# Mutating a nanobody against a DUF1488 domain-containing protein

Target sequence, from a DUF1488 domain-containing protein: MNQPTINLTAPILFADSTVLFSAYGFGWGYCAFALPSEVVCKELGAANPTPRQLLLAFELGKRRLLHAVEAKAAPDTGERVTLSAADL

Starting nanobody (VHH) sequence: QVQLVESGGGLVQAGGSLRLSCAASGFTSSIYETAWFRRAPGKEREFVAAIRWIDGNTFYTDSVKGRFTISRDHAKNTVSLQMNSLRPEDTAVYYCATLEYSWNSFYWGQGTRVTVSA

Predicted starting complex, target first:
């Protein structure tokens, strides 16, 4: 039994406040996400909201992000989903 | 007012090629991402390919990798989808969708029909 593989795109920091990324995979679809930098600091361990810290925390937290993505995504709807602390 | 106009659809034999274009206008802020979706007869809309405008990174569903290429033209505010080695199962209406950095929903085009005959 093959399970769909979900890939996360490399994140981009927007307006020093929001980490943008998307998730996609064959058999799953595509969904864009917004992750507030404060959530990255609070839940994923970024020491501060600098690009270096946010990107590192994103990479180290990928397993938790994948679980949150699977739980909250609305694939192929055309809506961007905002993740909150409660989702992680 | 935001407008997305797809073009380039048509009828083609299996093994052939088509190039779709998506022309964007009316955006008030920077475009973050443009994606192509398709809807085959009797099926739900599915993701095909996407490109991020700022860095040009591209993402493809597995069934089109190696056959389809998405690209962008900053000067014309257009995104293209080069579709090679077309198969009958690629038959669908193809929709262009564009997301701004600060908006939570894609803007959608009307769609362009692609028919691939055996």
């Amino acid at each position: 039994m093959n399970q769909p593989t979900i890939n996360l795109t490399a994140p981009i920091l927007f307006a020093d406040s929001t980490v943008l990324f998307s998730a996609y995979g064959f058999g799953w679809g595509y969904c864009a996400f917004a992750l507030p930098s404060e959530v990255v600091c609070k839940e994923l361990g970024a020491a501060n909201p600098t690009p270096r810290q946010l990107l590192l925390a994103f990479e180290l937290g990928k397993r938790r992000l994948l679980h949150a993505v699977e739980a909250k995504a609305a694939p192929d709807t055309g809506e961007r989903v905002t993740l909150s602390a409660a989702d992680l | 007012q935001v407008q997305l106009v797809e073009s380039g659809g048509g009828l083609v034999q299996a093994g052939g090629s088509l190039r779709l274009s998506c022309a964007a206008s009316g955006f008030t802020s920077s475009i973050y991402e443009t994606a192509w979706f398709r809807r085959a007869p009797g099926k739900e809309r599915e993701f095909v390919a996407a490109i991020r405008w700022i860095d040009g990174n591209t993402f493809y569903t597995d069934s089109v990798k190696g056959r389809f290429t998405i690209s962008r033209d900053h000067a014309k505010n257009t995104v293209s989808l080069q579709m090679n080695s077309l198969r009958p199962e690629d038959t669908a209406v193809y929709y262009c969708a564009t997301l701004e950095y600060s908006w939570n929903s894609f803007y959608w085009g009307q769609g362009t029909r692609v028919t691939v005959s055996a």

The site on the target combines a largely hydrophobic strand surface, including I12, F14, L20, Y24 and Y30, with loop residues T9, A10, F26 and D76 to R80. Numbering is sequential along each chain and follows no antibody scheme. All structures and outcomes here are computed predictions, and real binding may differ.

## R to W at position 52

Problem: In the binder's CDR2, R52 hydrogen-bonds to the backbone of target A10 and rests against target I12. How does W fare in its place?

Solution: The mutant underperforms the starting design in silico, so the start remains the running best. No reliable pose emerges. Tryptophan offers hydrophobic surface, but its rigid ring probably cannot reach the backbone as flexible arginine does.

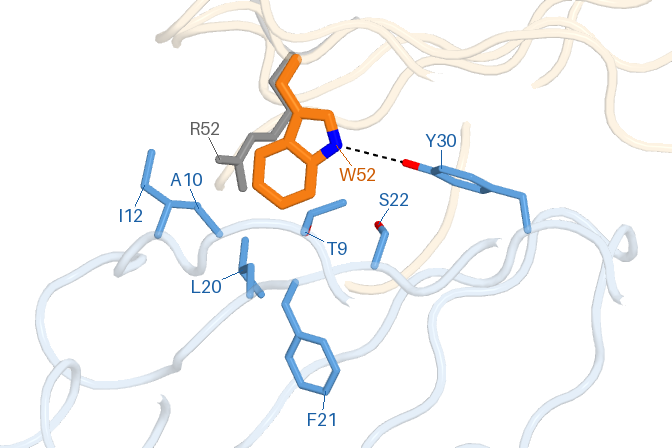
R to W at position 52, with the old side chain gray, the new one orange and target residues, including T9, A10 and I12, blue. Dashes in these pictures mark polar contacts in a single prediction; the text goes by what most predictions agree on, which may be fewer bonds.

## F to H at position 59

Problem: Binder F59, also in CDR2, lies against target T9 and Y24. What happens when it becomes H?

Solution: This mutant underperforms the running best by a wide margin in silico and is dropped. Its placement is uncertain, but the smaller, more polar ring is likely a poorer partner for target Y24.

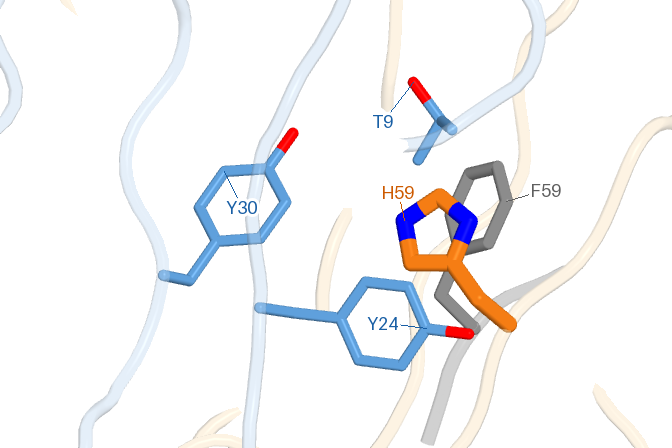
F to H at position 59, beside target T9, Y24 and Y30.

## L to P at position 99

Problem: In CDR3, binder L99 leans on target R80. What does a mutation to P do?

Solution: In silico it underperforms badly, and L99 stays. The complex cannot be modelled with confidence. Proline may both shorten the reach toward R80 and distort the base of CDR3.

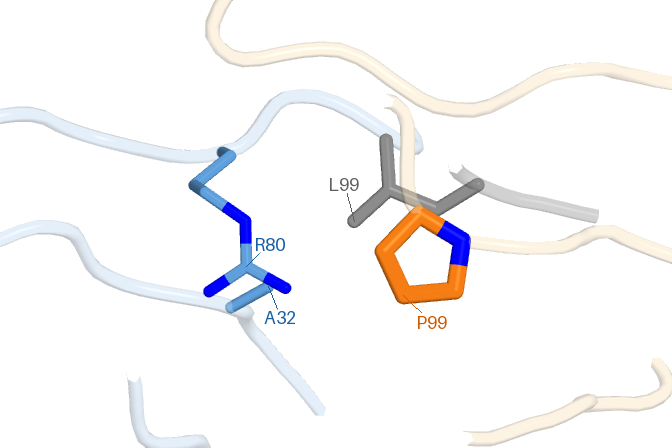
L to P at position 99, with target A32 and R80.

## Y to H at position 101

Problem: Binder Y101 in CDR3 covers target F14 and L20, while its backbone hydrogen-bonds to target R80. How does H compare?

Solution: Histidine greatly underperforms tyrosine in silico and is not kept. There is no dependable pose to inspect, though a small polar ring would plausibly cover this hydrophobic patch less well.

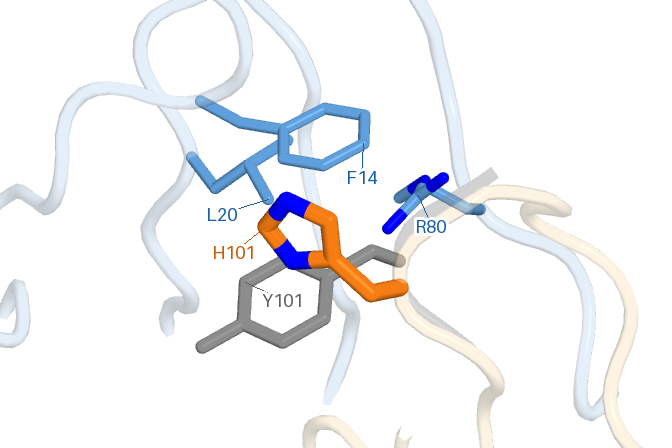
Y to H at position 101, laid onto the earlier design's pose near target F14, L20 and R80.

## Y to R at position 32 and Y to F at position 101

Problem: Binder Y32 in CDR1 touches target L20, as does binder Y101, which also meets target F14 and R80. What follows when they become R and F, respectively?

Solution: The pair underperforms heavily in silico and is discarded. Its binding mode is unresolved. Placing a charge beside L20 could be costly, as could losing the hydroxyl at 101, and the two effects cannot be separated.

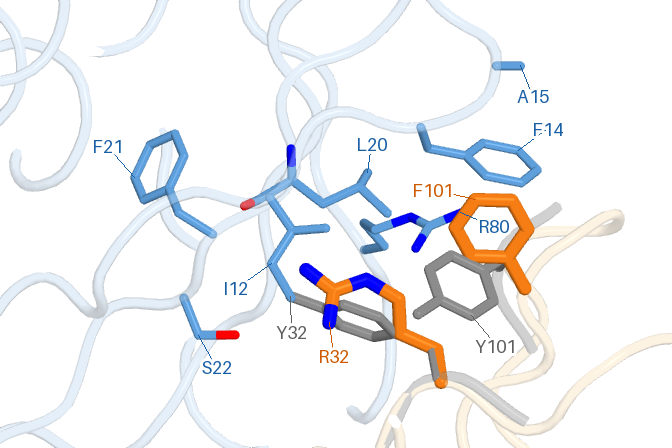
Y to R at position 32 and Y to F at position 101, overlaid on the earlier pose near target I12, F14, L20 and R80.

## S to I at position 102 and F to L at position 106

Problem: In CDR3, binder S102 grazes target F14. Binder F106 sits against target Y30 and G78, with a backbone-to-backbone hydrogen bond to G78. How do I102 and L106 fare together?

Solution: They underperform the running best severely in silico, and neither is retained. No trustworthy pose results. Leucine may cover Y30 and G78 less well than a flat ring, or branched isoleucine may disturb the loop.

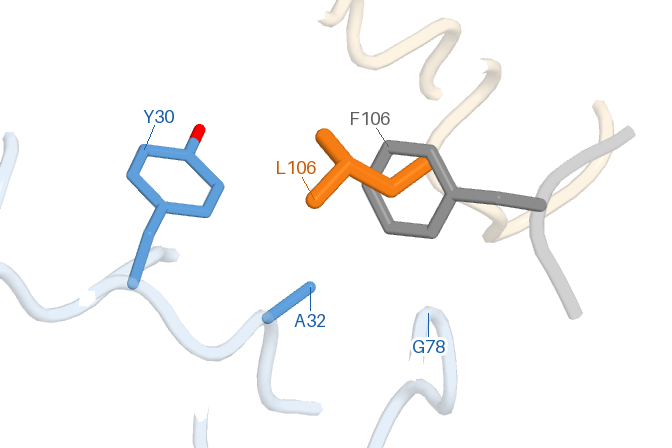
F to L at position 106, with target Y30, A32 and G78.

## I to T at position 54

Problem: Binder I54 in CDR2 makes only glancing contact with target I12. What is the effect of T?

Solution: The mutant underperforms by a large margin in silico, so I54 remains. The prediction settles on no clear pose, and so light an original contact does not explain so large a loss.

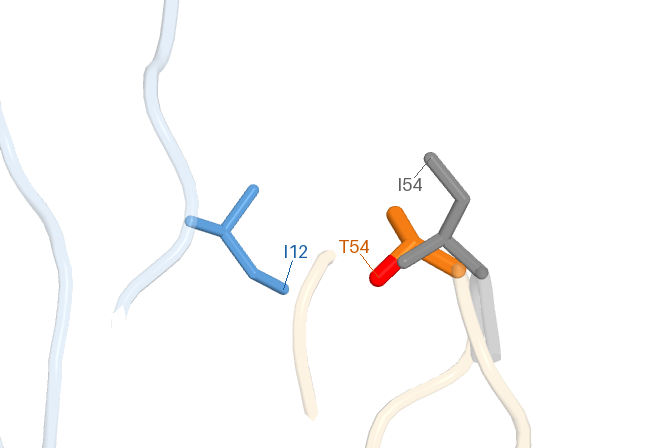
I to T at position 54, placed on the earlier pose beside target I12.

## Y to K at position 101

Problem: Binder Y101 spans target F14 and L20 and bonds through its backbone to target R80. What if it becomes K?

Solution: Lysine strongly underperforms in silico and is set aside. The geometry is uncertain, but a slender, charged side chain seems a poor substitute for a broad ring on a hydrophobic surface.

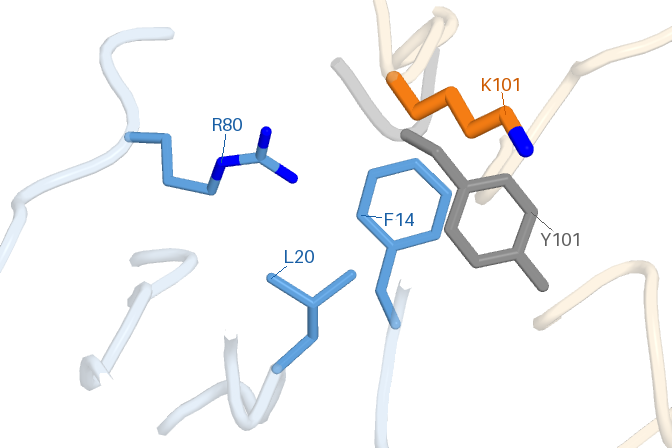
Y to K at position 101, superimposed on the earlier pose with target F14, L20 and R80.

## L to S at position 99

Problem: Binder L99 rests against target R80. How does the design respond to S here?

Solution: It underperforms sharply in silico, leaving the start as the running best. No firm pose is available. Serine is probably too short and polar to replace leucine, which suggests that proline's trouble also went beyond backbone shape.

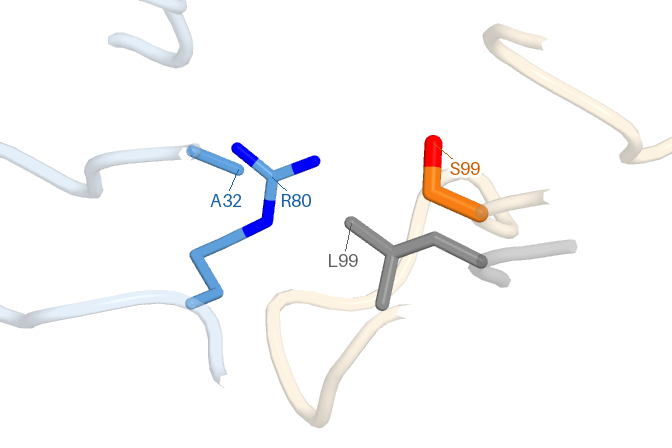
L to S at position 99, near target A32 and R80.

## Y to F at position 32

Problem: Binder Y32 contacts target L20. What comes of removing its hydroxyl by mutation to F?

Solution: The mutant outperforms the start in silico and becomes the running best. F32 touches target I12 as well as L20. Elsewhere, binder R52 gains a hydrogen bond to target T9, while binder S102 and N104 settle against target F14 and R80, respectively. A wholly nonpolar ring likely suits this patch because it avoids the cost of stripping water from a hydroxyl.

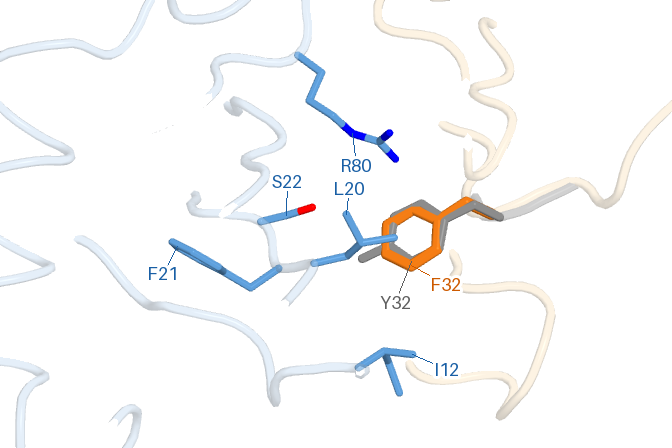
Y to F at position 32, with target I12, L20, F21, S22 and R80.

## E to P at position 100

Problem: Binder E100 in CDR3 hydrogen-bonds through its backbone to target R80. With F32 in place, what does P do here?

Solution: In silico, proline outperforms the running best by a wide margin and is carried forward. P100 only brushes R80. Binder E33 gains packing against target Y30, and binder R45 gains a hydrogen bond to the backbone of target T77. Meanwhile, binder N104 and F106 lose their packing against target R80 and Y30, respectively, and binder S105 loses its hydrogen bond to target E79.

This mixed exchange does not explain the size of the gain. One possibility is that proline, by restricting backbone rotation, holds CDR3 in a shape that fits the site.

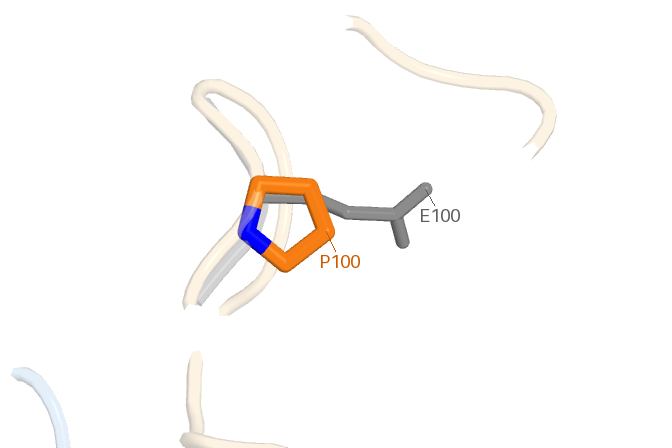
E to P at position 100, with no target residue close enough to be drawn.

## I to L at position 31 and T to S at position 34

Problem: Neither I31 nor T34, in the binder's CDR1, is in consistent contact with the target. What happens when they become L and S, respectively?

Solution: Together they outperform the running best in silico, and both join F32 and P100. The new residues also lack stable target contacts. Binder F106 regains its packing against target Y30, while binder E33 and F37 lose theirs. The benefit is probably indirect, perhaps through the seating of CDR1, and cannot be assigned to either mutation alone.

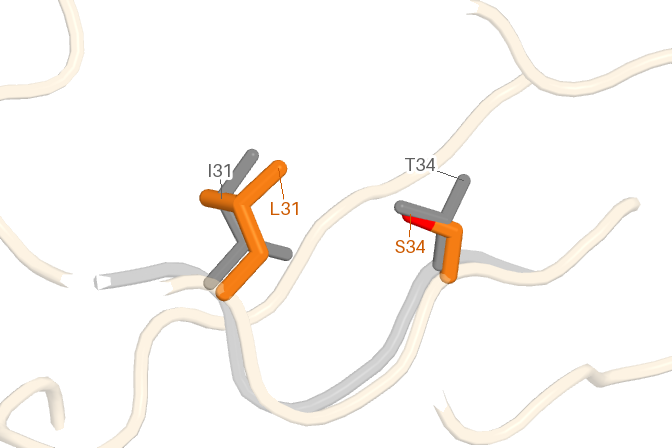
I to L at position 31 and T to S at position 34, with no target residue near enough to show.

## F to Y at position 59 and S to T at position 105

Problem: In the running best, binder F59 meets target T9 and Y24, and binder S105 in CDR3 again hydrogen-bonds to target E79. How do Y59 and T105 compare?

Solution: The double mutant underperforms in silico and is not adopted. Y59 keeps the same partners, whereas T105 bonds to the backbone of target G78 in place of E79. That switch may be unfavorable, although the added hydroxyl at 59 could also be responsible.

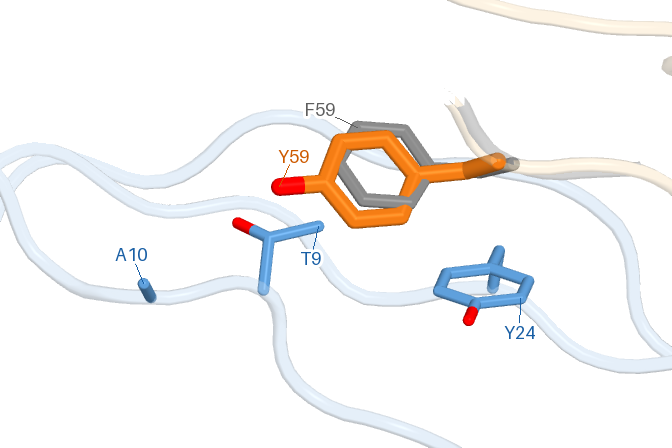
F to Y at position 59, beside target T9, A10 and Y24.

## S to K at position 105

Problem: Binder S105 forms a hydrogen bond with the acidic target residue E79. What results from K at this position?

Solution: Lysine underperforms serine in silico, so S105 stays. K105 merely skims target G78 and E79, and binder R45 loses its bond to the backbone of target T77. Despite its complementary charge, lysine appears too long for the spacing that serine fits.

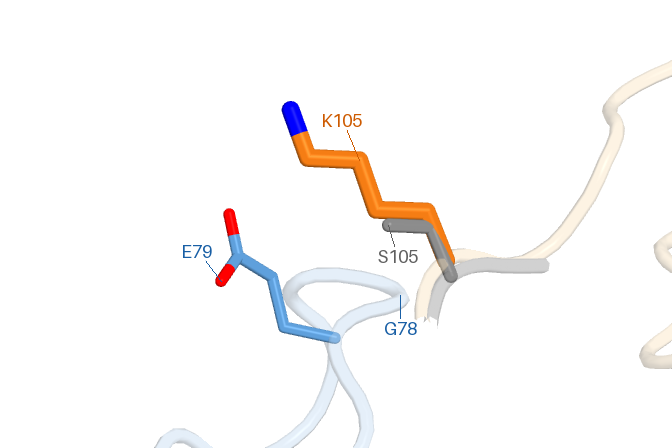
S to K at position 105, with target G78 and E79.

## L to E at position 99

Problem: Binder L99 lies against the positively charged target residue R80. How does E fare there?

Solution: The mutant underperforms steeply in silico and is rejected. It yields no convincing pose. A salt bridge is conceivable, but leucine may be contacting the hydrocarbon part of arginine, where a carboxylate would fit poorly.

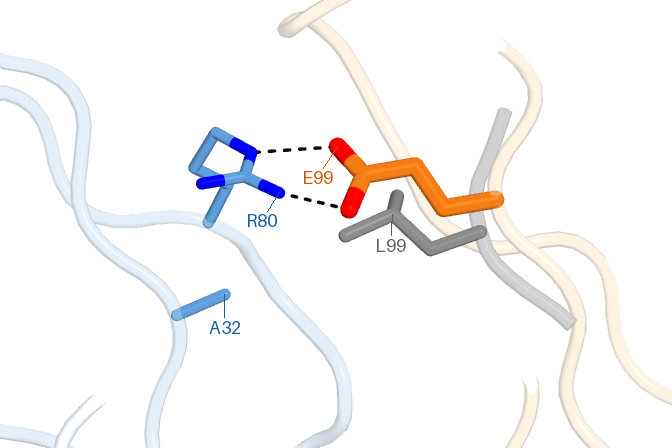
L to E at position 99, beside target A32 and R80.

## L to Y at position 99

Problem: What if binder L99, in contact with target R80, becomes Y instead?

Solution: Tyrosine also greatly underperforms in silico, and the running best is unchanged. Its pose is unreliable. The ring may be too bulky, implying that this position selects for shape as well as hydrophobicity.

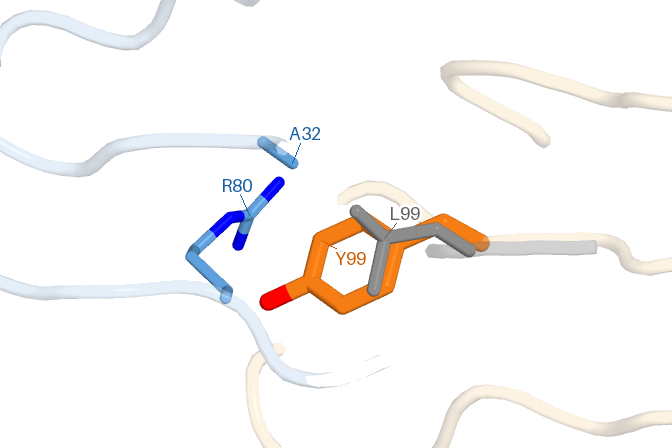
L to Y at position 99, laid onto the earlier pose with target A32 and R80.

## Y to P at position 101 and F to W at position 106

Problem: Binder Y101 covers target F14 and L20, and binder F106 covers target Y30 and G78. Their backbones bond to target R80 and G78, respectively. What is the effect of P101 with W106?

Solution: This combination underperforms by a large margin in silico, and neither mutation is kept. P101 retains F14 and the bond to R80 but loses L20, while W106 keeps the contacts of F106. Binder E33 gains packing against target Y30, and binder P100 gains a backbone bond to target R80.

In the framework, however, binder F37 and F47 lose their contacts with target D76, and binder R45 loses its bond to target T77. Reduced coverage of L20 may contribute, or the larger ring at 106 may push the framework away from the target loop.

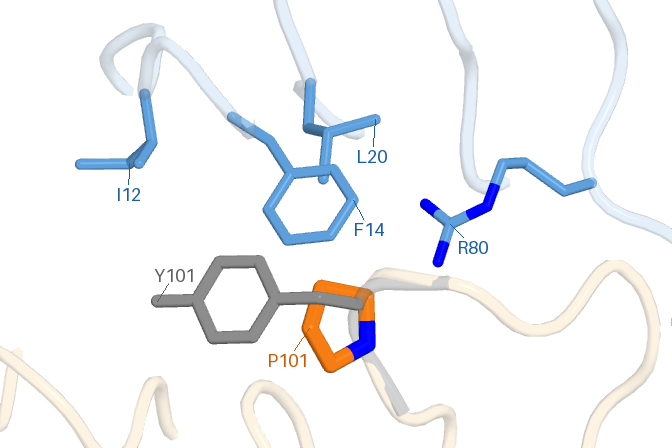
Y to P at position 101, with target I12, F14, L20 and R80.

## The overall best design

The best design combines I to L at position 31, Y to F at position 32, T to S at position 34 and E to P at position 100. It far outperforms the start in silico, and its interface is predicted with confidence.

Its sequence is: QVQLVESGGGLVQAGGSLRLSCAASGFTSSLFESAWFRRAPGKEREFVAAIRWIDGNTFYTDSVKGRFTISRDHAKNTVSLQMNSLRPEDTAVYYCATLPYSWNSFYWGQGTRVTVSA

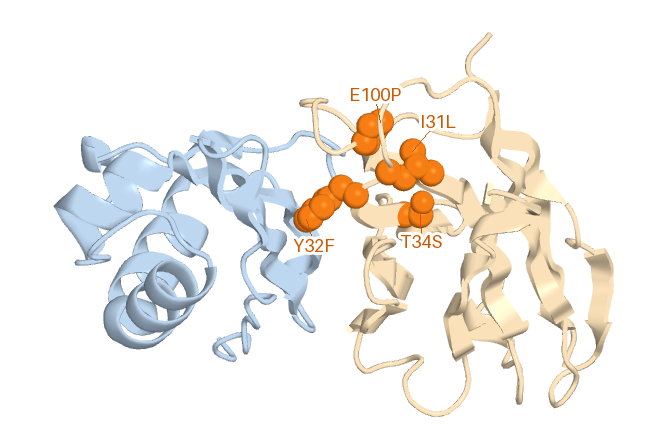
The whole final complex, with the target pale blue, the binder pale orange and side chains that differ from the start as orange spheres.

## What this target wants from a binder

The predictions favor aromatic cover for the target's hydrophobic strands. Binder F32 and Y101 share target L20, and Y101 extends to target F14. Binder F47 and F59 meet target Y24, while binder F47, A50 and F106 gather around target Y30.

They also favor a close fit along the target loop from D76 to R80. The backbones of binder Y101, W103 and N104 bond to target R80, and that of binder F106 to target G78, so the shape of CDR3 probably matters greatly. Proline is favored at position 100 but strongly disfavored at 99, where the medium-sized, nonpolar leucine does far better than P, S, E or Y. Framework residues F37, R45, F47 and W108 engage the same loop.

Polar side chains appear to need the right reach: a long R52 for target T9 and A10, E33 for target S22 and Y30, and a short S105 for target E79. Residues with little or no contact count too, with binder I54 and the pairing of L31 with S34 both preferred.

The predictions argue against histidine at binder positions 59 and 101, lysine at 101, tryptophan at 52, and adding a charge merely because an opposite one lies nearby. Binder R32, Y59, F101, P101, I102, T105, L106 and W106 appear only in underperforming pairs, so their individual effects on predicted binding remain open.